Student: The target is a YdhG-like domain-containing protein from Sphingobacteriaceae: MKTDFIEIFQTIRAVLQPYATLGFSNRINSETTYDLWSDKNVVIDGEKRNELYFAAVMIHKGHVGFYYMPVYAEPEMKRIFDPSLLKLLKGKSCFHIKKLDDALLGHIENALAEGYRLYKEKAWV

The starting nanobody is: EVQLLESGGGEVQPGGSLRLSCAASGFTFGYYAMSWYRQAPGKQREWVSVIDDDGDTDYAESVKGRFTISRDNAKNTLYLQMSSLRAEDTAVYYCAKHGMPPADKDDEDYAYWGQGTLVTVKP

This is the structural model for those sequences.
């Protein structure tokens, strides 16, 4: 069980980093922020976009934020998430992580894999 | 280089109205949530309102029913229509770009904001 926000951040960043080789760009890589963006031109709900983030992790004062665009871009993704991860979702696309165990990390890893599969199927990456 | 230029502040009588504007440049405006924040003298900055990329809005309880946030993506401009103004609304108002779409008022995500515009509601 990790409760140190630096440790939680570094652990989640480590599972995000391989995706930078799968068609995503990293725009911020710092001690407190790591993000992954697609630079593809896409159409979502009839609107053209020339960028779409995929995931990010940031240290905040009261939690580590795990940002995960697929849960907002495709609301049906909520149906396949474990309830322990889904309950941490605050607002549209940010999960508030205060404690990280191996089970929750596994749920994050699965969400990333399924989100990436969705992005590839929709040609968003 | 994100630029956010607020305008429309001034002095107003209690019960009066003002419309604030924020001209945005340096990013694809329509992709990001935008917020208004305010800071009264001697107080911490507080969130006022947010509008997301879909046009969905949310408001702090203290301004609900009196303030309306809107955006014009063709003009890269964010607005705050303020009505029924009270002395406690006196503050510098800041336009803010959220770092991660979509907006969430509970997120302390990376935000960029401008220099602010002063609203003074007379006693």
């Amino acid at each position: 069980m990790k409760t140190d926000f630096i440790e939680i951040f570094q652990t989640i960043r480590a599972v995000l980093q391989p995706y930078a080789t799968l068609g995503f760009s990293n725009r911020i890589n710092s001690e407190t922020t790591y993000d992954l963006w697609s630079d593809k031109n896409v159409v979502i709900d009839g609107e053209k976009r020339n960028e779409l983030y995929f995931a990010a992790v940031m240290i905040h004062k009261g939690h580590v934020g795990f940002y995960y665009m697929p849960v907002y871009a495709e609301p049906e993704m909520k149906r396949i998430f474990d309830p322990s991860l889904l309950k941490l979702l605050k607002g549209k696309s940010c999960f508030h992580i205060k404690k990280l165990d191996d089970a929750l990390l596994g749920h994050i890893e699965n969400a990333l894999a399924e989100g990436y599969r969705l992005y590839k199927e929709k040609a968003w990456v | 280089e994100v630029q956010l230029l607020e305008s429309g502040g001034g002095e107003v009588q209690p019960g009066g109205s003002l419309r604030l504007s924020c001209a945005a440049s340096g990013f694809t405006f329509g992709y990001y949530a935008m917020s208004w924040y305010r800071q009264a003298p001697g107080k911490q900055r507080e969130w006022v309102s947010v509008i997301d990329d879909d046009g969905d809005t949310d408001y702090a309880e203290s301004v609900k029913g009196r303030f309306t946030i809107s955006r014009d993506n063709a003009k890269n401009t964010l607005y705050l229509q303020m009505s029924s103004l009270r002395a406690e609304d006196t503050a510098v108002y800041y336009c803010a770009k959220h770092g991660m779409p979509p907006a969430d008022k509970d997120d302390e995500d990376y935000a960029y904001w401008g220099q602010g515009t002063l609203v003074t509601v007379k006693p």

Tutor: Every structure and binding outcome here is computed, not measured.

Student: Binder Tyr32 hydrogen-bonds to target Glu51, Asp52 forms a salt bridge with target Lys92, and Asp109 grazes the surface. Is Y32F+D52L+D109Y predicted to bind more tightly than the start?

Tutor: No, less tightly, so the start remains the incumbent. No reliable pose emerges. Removing two polar links may hurt, but the mutations cannot be judged separately.

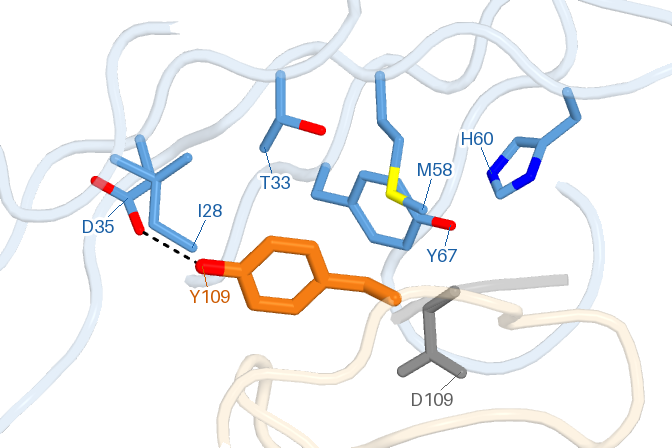
D109Y near target Met58, His60 and Tyr67, with the old side chain gray, the new orange and target residues blue. Here and below, any dashes link polar atoms that lie close in one sampled model; the text follows the consensus of the predictions, so the two can differ.

Student: Binder Pro102 rests against target Met69, Tyr72 and Lys92. Asp106 skims target His63 and His96, and Asp107 hydrogen-bonds to the latter. If I introduce P102L+D106L+D107Y, does predicted binding go down?

Tutor: Yes, it drops. The binder cannot be placed with confidence, so the cause is unclear.

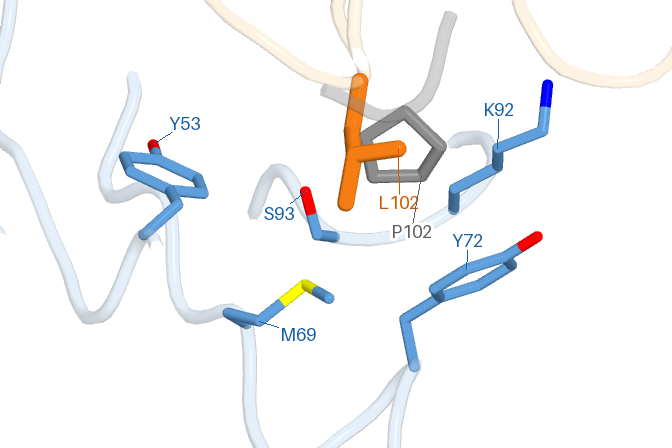
P102L beside target Met69, Tyr72 and Lys92.

Student: Binder Asp53 brushes target Tyr72, while Met100 lies against target Trp37, Tyr53, Met58 and Tyr67. Is D53F+M100R+P102V expected to keep, gain or lose binding?

Tutor: Likely to gain a great deal, and it becomes the incumbent. Phe53 meets target Arg49 and Met69, Arg100 retains methionine's partners except Trp37, and Val102 retains proline's. Binder Tyr31 also settles against target Trp37 and Leu52. Better nonpolar packing may contribute, though this round isolates no single mutation.

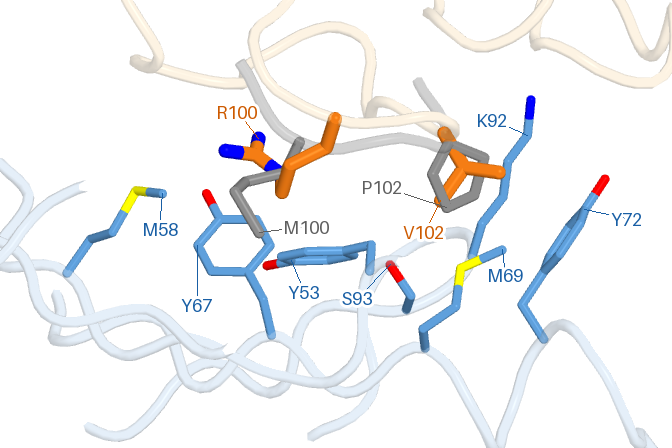
M100R+P102V among target Tyr53, Met58, Tyr67 and Met69.

Student: Binder Gly30, in CDR1, has no stable contact. Does the modelled G30N variant bind more tightly than the incumbent?

Tutor: Yes, more tightly, and it carries forward. Asn30 hydrogen-bonds to target Glu47 and Arg49, though the benefit could simply come from replacing a flexible glycine.

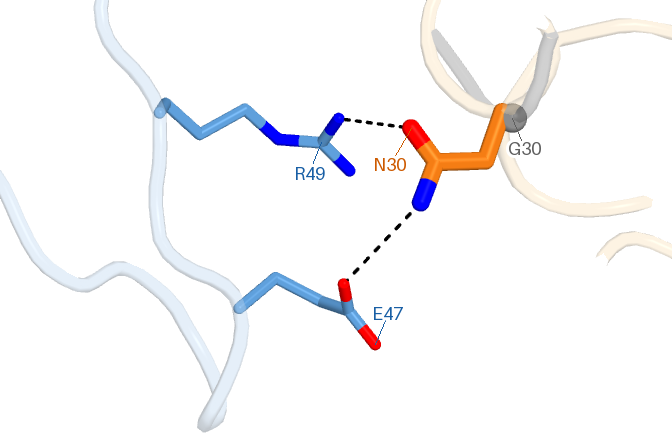
G30N near target Glu47 and Arg49.

Student: Binder Tyr32 now hydrogen-bonds to target Arg27 and Glu51, Arg100 contacts target Tyr53 and Tyr67, and Asp109 remains peripheral. With Y32F+R100P+D109Y, does predicted binding go down?

Tutor: Yes, it drops sharply. Phe32 still touches target Trp37 but lacks the hydroxyl for those bonds. Pro100 and Tyr109 both contact target Tyr67, yet arginine's hydrogen bond to it is gone. Packing apparently cannot replace the polar links.

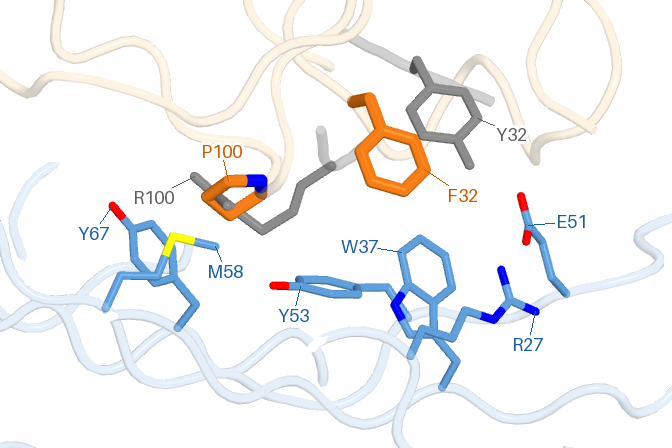
Y32F+R100P with target Arg27, Trp37, Glu51 and Tyr67.

Student: Binder Phe53, in CDR2, leans on target Met69. Should I expect F53D to keep, gain or lose binding?

Tutor: Likely to lose heavily. Asp53 forms a salt bridge with target Arg49, but the Met69 contact disappears, as does a bond from binder Asn30 to that arginine. Methionine's greasy side chain probably suits a ring better than a carboxylate, which is costly to strip of water.

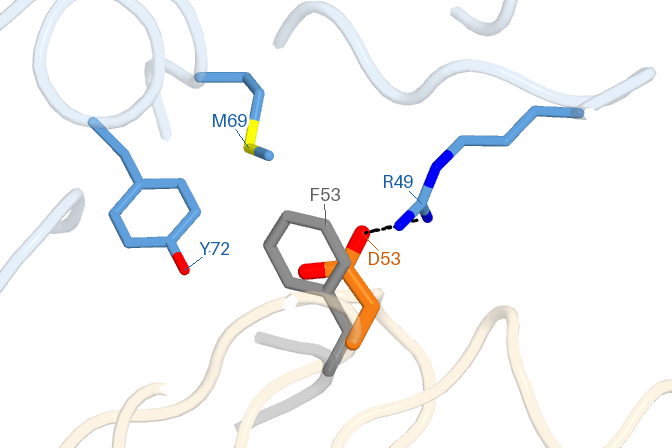
F53D near target Arg49, Met69 and Tyr72.

Student: Binder Lys105 and Ala111, in CDR3, make no lasting contact. Is K105G+A111L predicted to bind more tightly?

Tutor: Yes, more tightly, making it the incumbent. Neither new residue engages the target, but binder Asp104 now reaches target Tyr67 and hydrogen-bonds to target Ser93, while a few other loop contacts lapse. The effect looks indirect, perhaps through loop shape, and either mutation could be responsible.

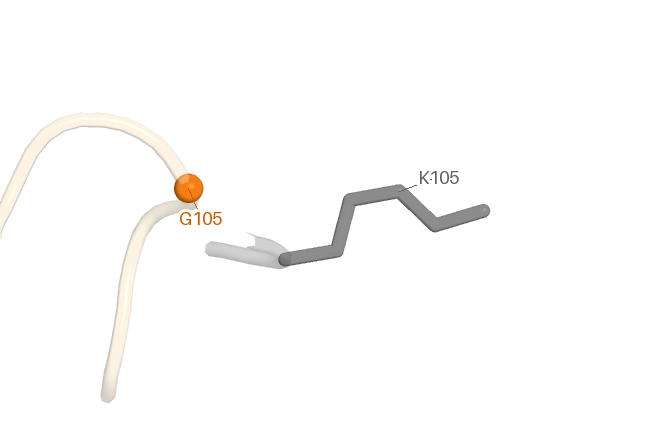
K105G, with no target residue close enough to draw.

Student: Binder Asn30 bonds to target Arg49, and Phe53 still touches target Met69. So if I introduce N30G+F53D, does predicted binding go down?

Tutor: Yes, steeply. Gly30 loses its hold, and Asp53 hydrogen-bonds to target Tyr72 instead. Again, a polar partner for aspartate seems a poor substitute for the ring's packing.

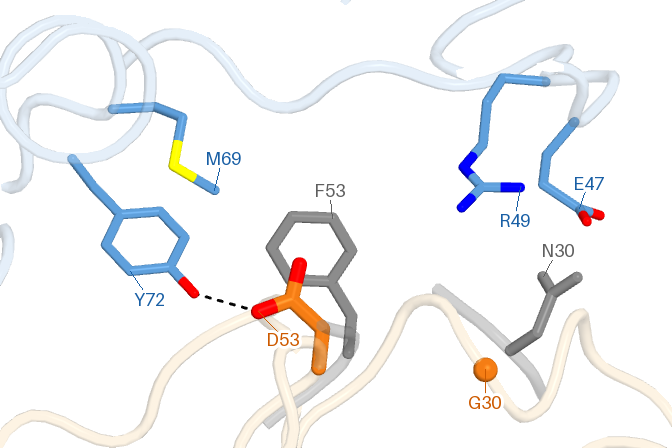
N30G+F53D with target Glu47, Arg49, Met69 and Tyr72.

Student: Binder Asp104 hydrogen-bonds to the target backbone at Lys92, Ser93 and Cys94, and to that serine's side chain. Is D104T expected to keep, gain or lose binding?

Tutor: Likely to lose binding. Thr104 only skims target Gly91 and Lys92. A carboxylate can accept several hydrogen bonds at once, which threonine's lone hydroxyl probably cannot match.

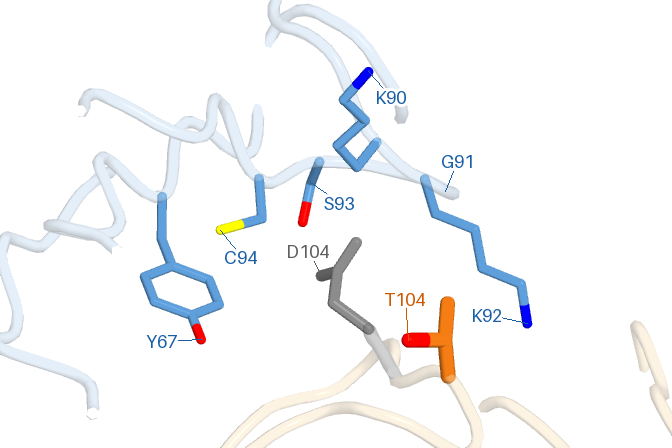
D104T beside target Gly91, Lys92, Ser93 and Cys94.

Student: Binder Arg100 lies against target Tyr53 and Tyr67. Does R100P alone bind more tightly in the predictions?

Tutor: No, far less tightly. Pro100 touches target Met58 and Tyr67, while binder Asn30 and Tyr32 lose hydrogen bonds. Arginine's long, cationic side chain may suit the aromatic rings, and proline may also distort the loop.

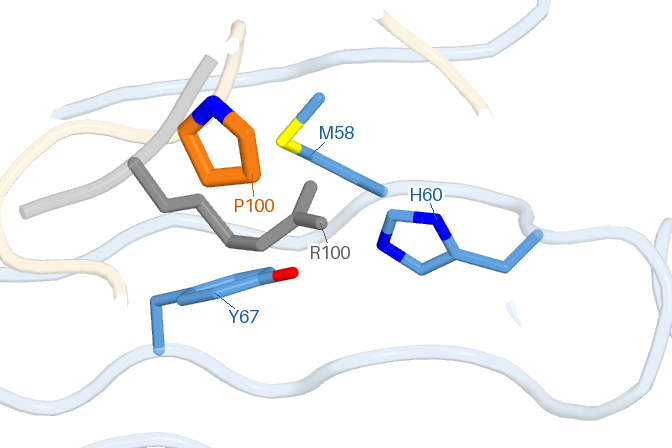
R100P near target Met58, His60 and Tyr67, with the old binder laid onto the new pose.

Student: Binder Tyr31 nestles among target Trp37, Arg49, Glu51 and Leu52, hydrogen-bonding to target Tyr53's backbone. If I change it along with Phe53 and Arg100, as Y31V+F53L+R100L, does predicted binding go down?

Tutor: Yes, it drops a long way. Val31 reaches only target Glu51, Leu53 trades target Met69 for Arg49, and Leu100 contacts target Tyr53, Met58 and Tyr67. Hydrophobicity alone seems insufficient, though the blame cannot be divided.

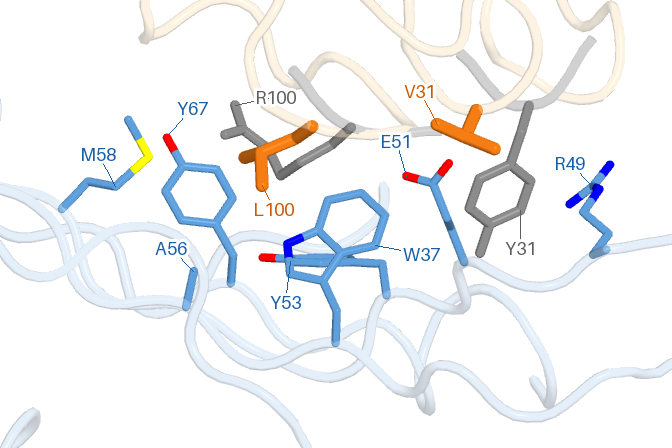
Y31V+R100L among target Trp37, Glu51, Tyr53 and Tyr67.

Student: Changing just that tyrosine, would Y31I be expected to keep, gain or lose binding?

Tutor: Likely to lose binding. Ile31 still touches target Trp37 and Glu51, but the backbone bond goes, along with hydrogen bonds from binder Asn30 and Tyr32. Tyrosine's reach and hydroxyl probably help position CDR1.

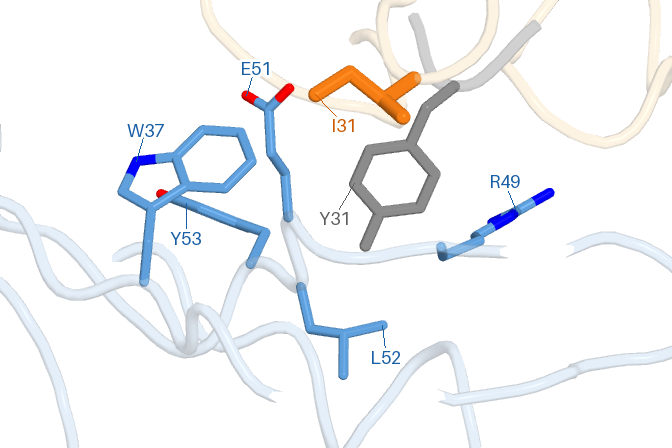
Y31I with target Trp37, Glu51, Leu52 and Tyr53.

Student: Binder Asp54 hydrogen-bonds to target Tyr72, Gly99 grazes target Trp37, and Asp106 now bonds to target His60, His63 and Tyr67. Is D54F+G99I+D106N predicted to bind more tightly?

Tutor: No, far less tightly, and without a trustworthy pose. Lost carboxylates or crowding at binder position 99 could explain it, but that is conjecture.

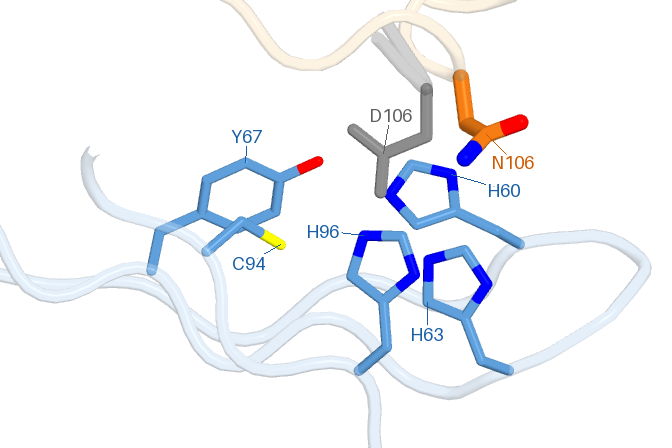
D106N near target His60, His63 and Tyr67.

Student: Binder Pro101 sits against target Tyr53 and Met69. Tyr110 covers target Met58 and His60 and bonds to target Ile59's backbone. With P101L+Y110T, does predicted binding go down?

Tutor: Yes, greatly, and the binder sits differently. Leu101 adds target Met58 and Tyr67 to proline's partners, while Thr110 disengages. Losing proline's rigidity or tyrosine's anchoring may cause the shift.

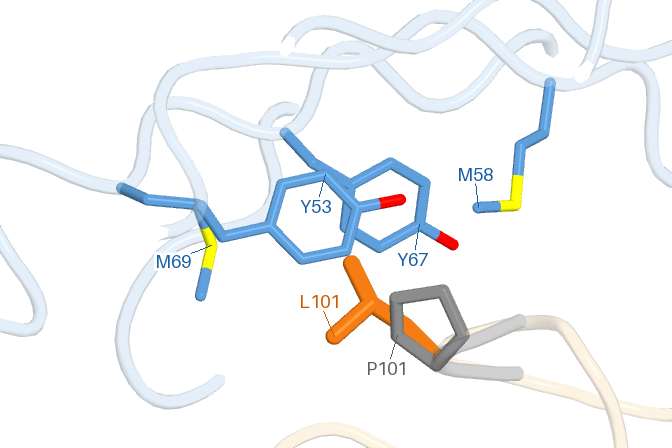
P101L near target Tyr53, Met58, Tyr67 and Met69, with the old binder laid onto the new pose.

Student: Binder Asn30 bonds to target Arg49 through both backbone and side chain. Is N30S expected to keep, gain or lose binding?

Tutor: Likely to keep it, so the incumbent stays. Ser30 merely brushes target Glu47 and Arg49, while binder Phe53 gains contact with that arginine. Asparagine's bonds thus appear dispensable, and avoiding glycine may matter more.

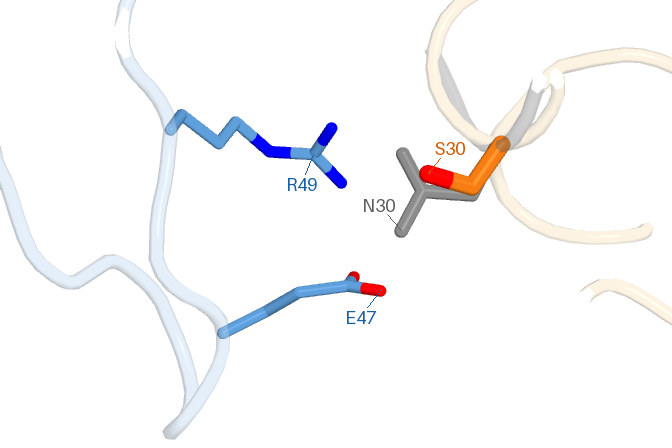
N30S beside target Glu47 and Arg49.

Student: Binder Pro101 touches target Tyr53 and Met69, and Asp104 grips the target backbone around Ser93. Is P101R+D104N predicted to bind more tightly?

Tutor: No, far less tightly. There is no dependable pose to inspect, but a bulky charge at a packing site and a neutralized aspartate are both plausible causes.

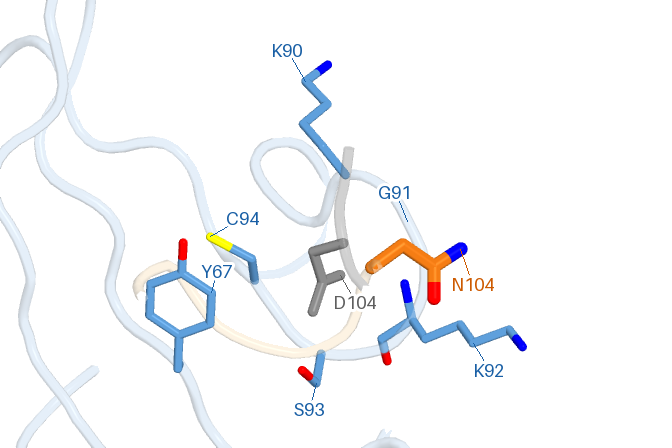
D104N near target Lys92, Ser93 and Cys94, with the variant laid onto the earlier design's pose.

Student: Which design comes out best?

Tutor: The one carrying G30N+D53F+M100R+P102V+K105G+A111L, predicted to bind far better than the start, with a confidently modelled interface: EVQLLESGGGEVQPGGSLRLSCAASGFTFNYYAMSWYRQAPGKQREWVSVIDFDGDTDYAESVKGRFTISRDNAKNTLYLQMSSLRAEDTAVYYCAKHGRPVADGDDEDYLYWGQGTLVTVKP

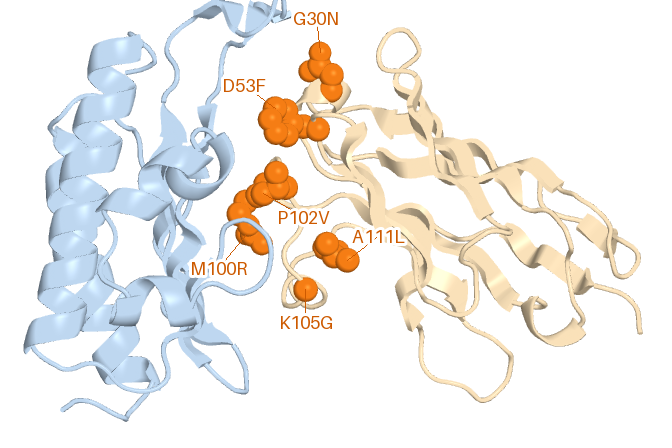
The final complex, with the target pale blue, the binder pale orange and side chains differing from the start as orange spheres.

Student: What does this target want from a binder?

Tutor: The predictions favor aromatic packing supported by well-placed polar groups. In CDR1, that means Tyr31 against target Trp37 and Leu52, Tyr32 bonding to target Arg27 and Glu51, and asparagine or serine at 30. In CDR2, they favor Phe53 on target Met69. Nearby, binder Asp52 and Asp56 pair with target Lys92 and Asp54 bonds to target Tyr72, though none of these is tested alone.

In CDR3, single mutations support Arg100 against target Tyr53 and Tyr67, and Asp104 along the target backbone from Lys92 to Cys94. The evidence is less direct for packing by binder Pro101, Val102 and Tyr110, for Asp106 at target His60 and His63, and for the binder's Gly105 and Leu111 pair.

The predictions argue against glycine at binder position 30, smaller aliphatic residues at 31, aspartate at 53, proline at 100 and threonine at 104. They also discourage trading hydrogen-bonding side chains for merely greasy ones.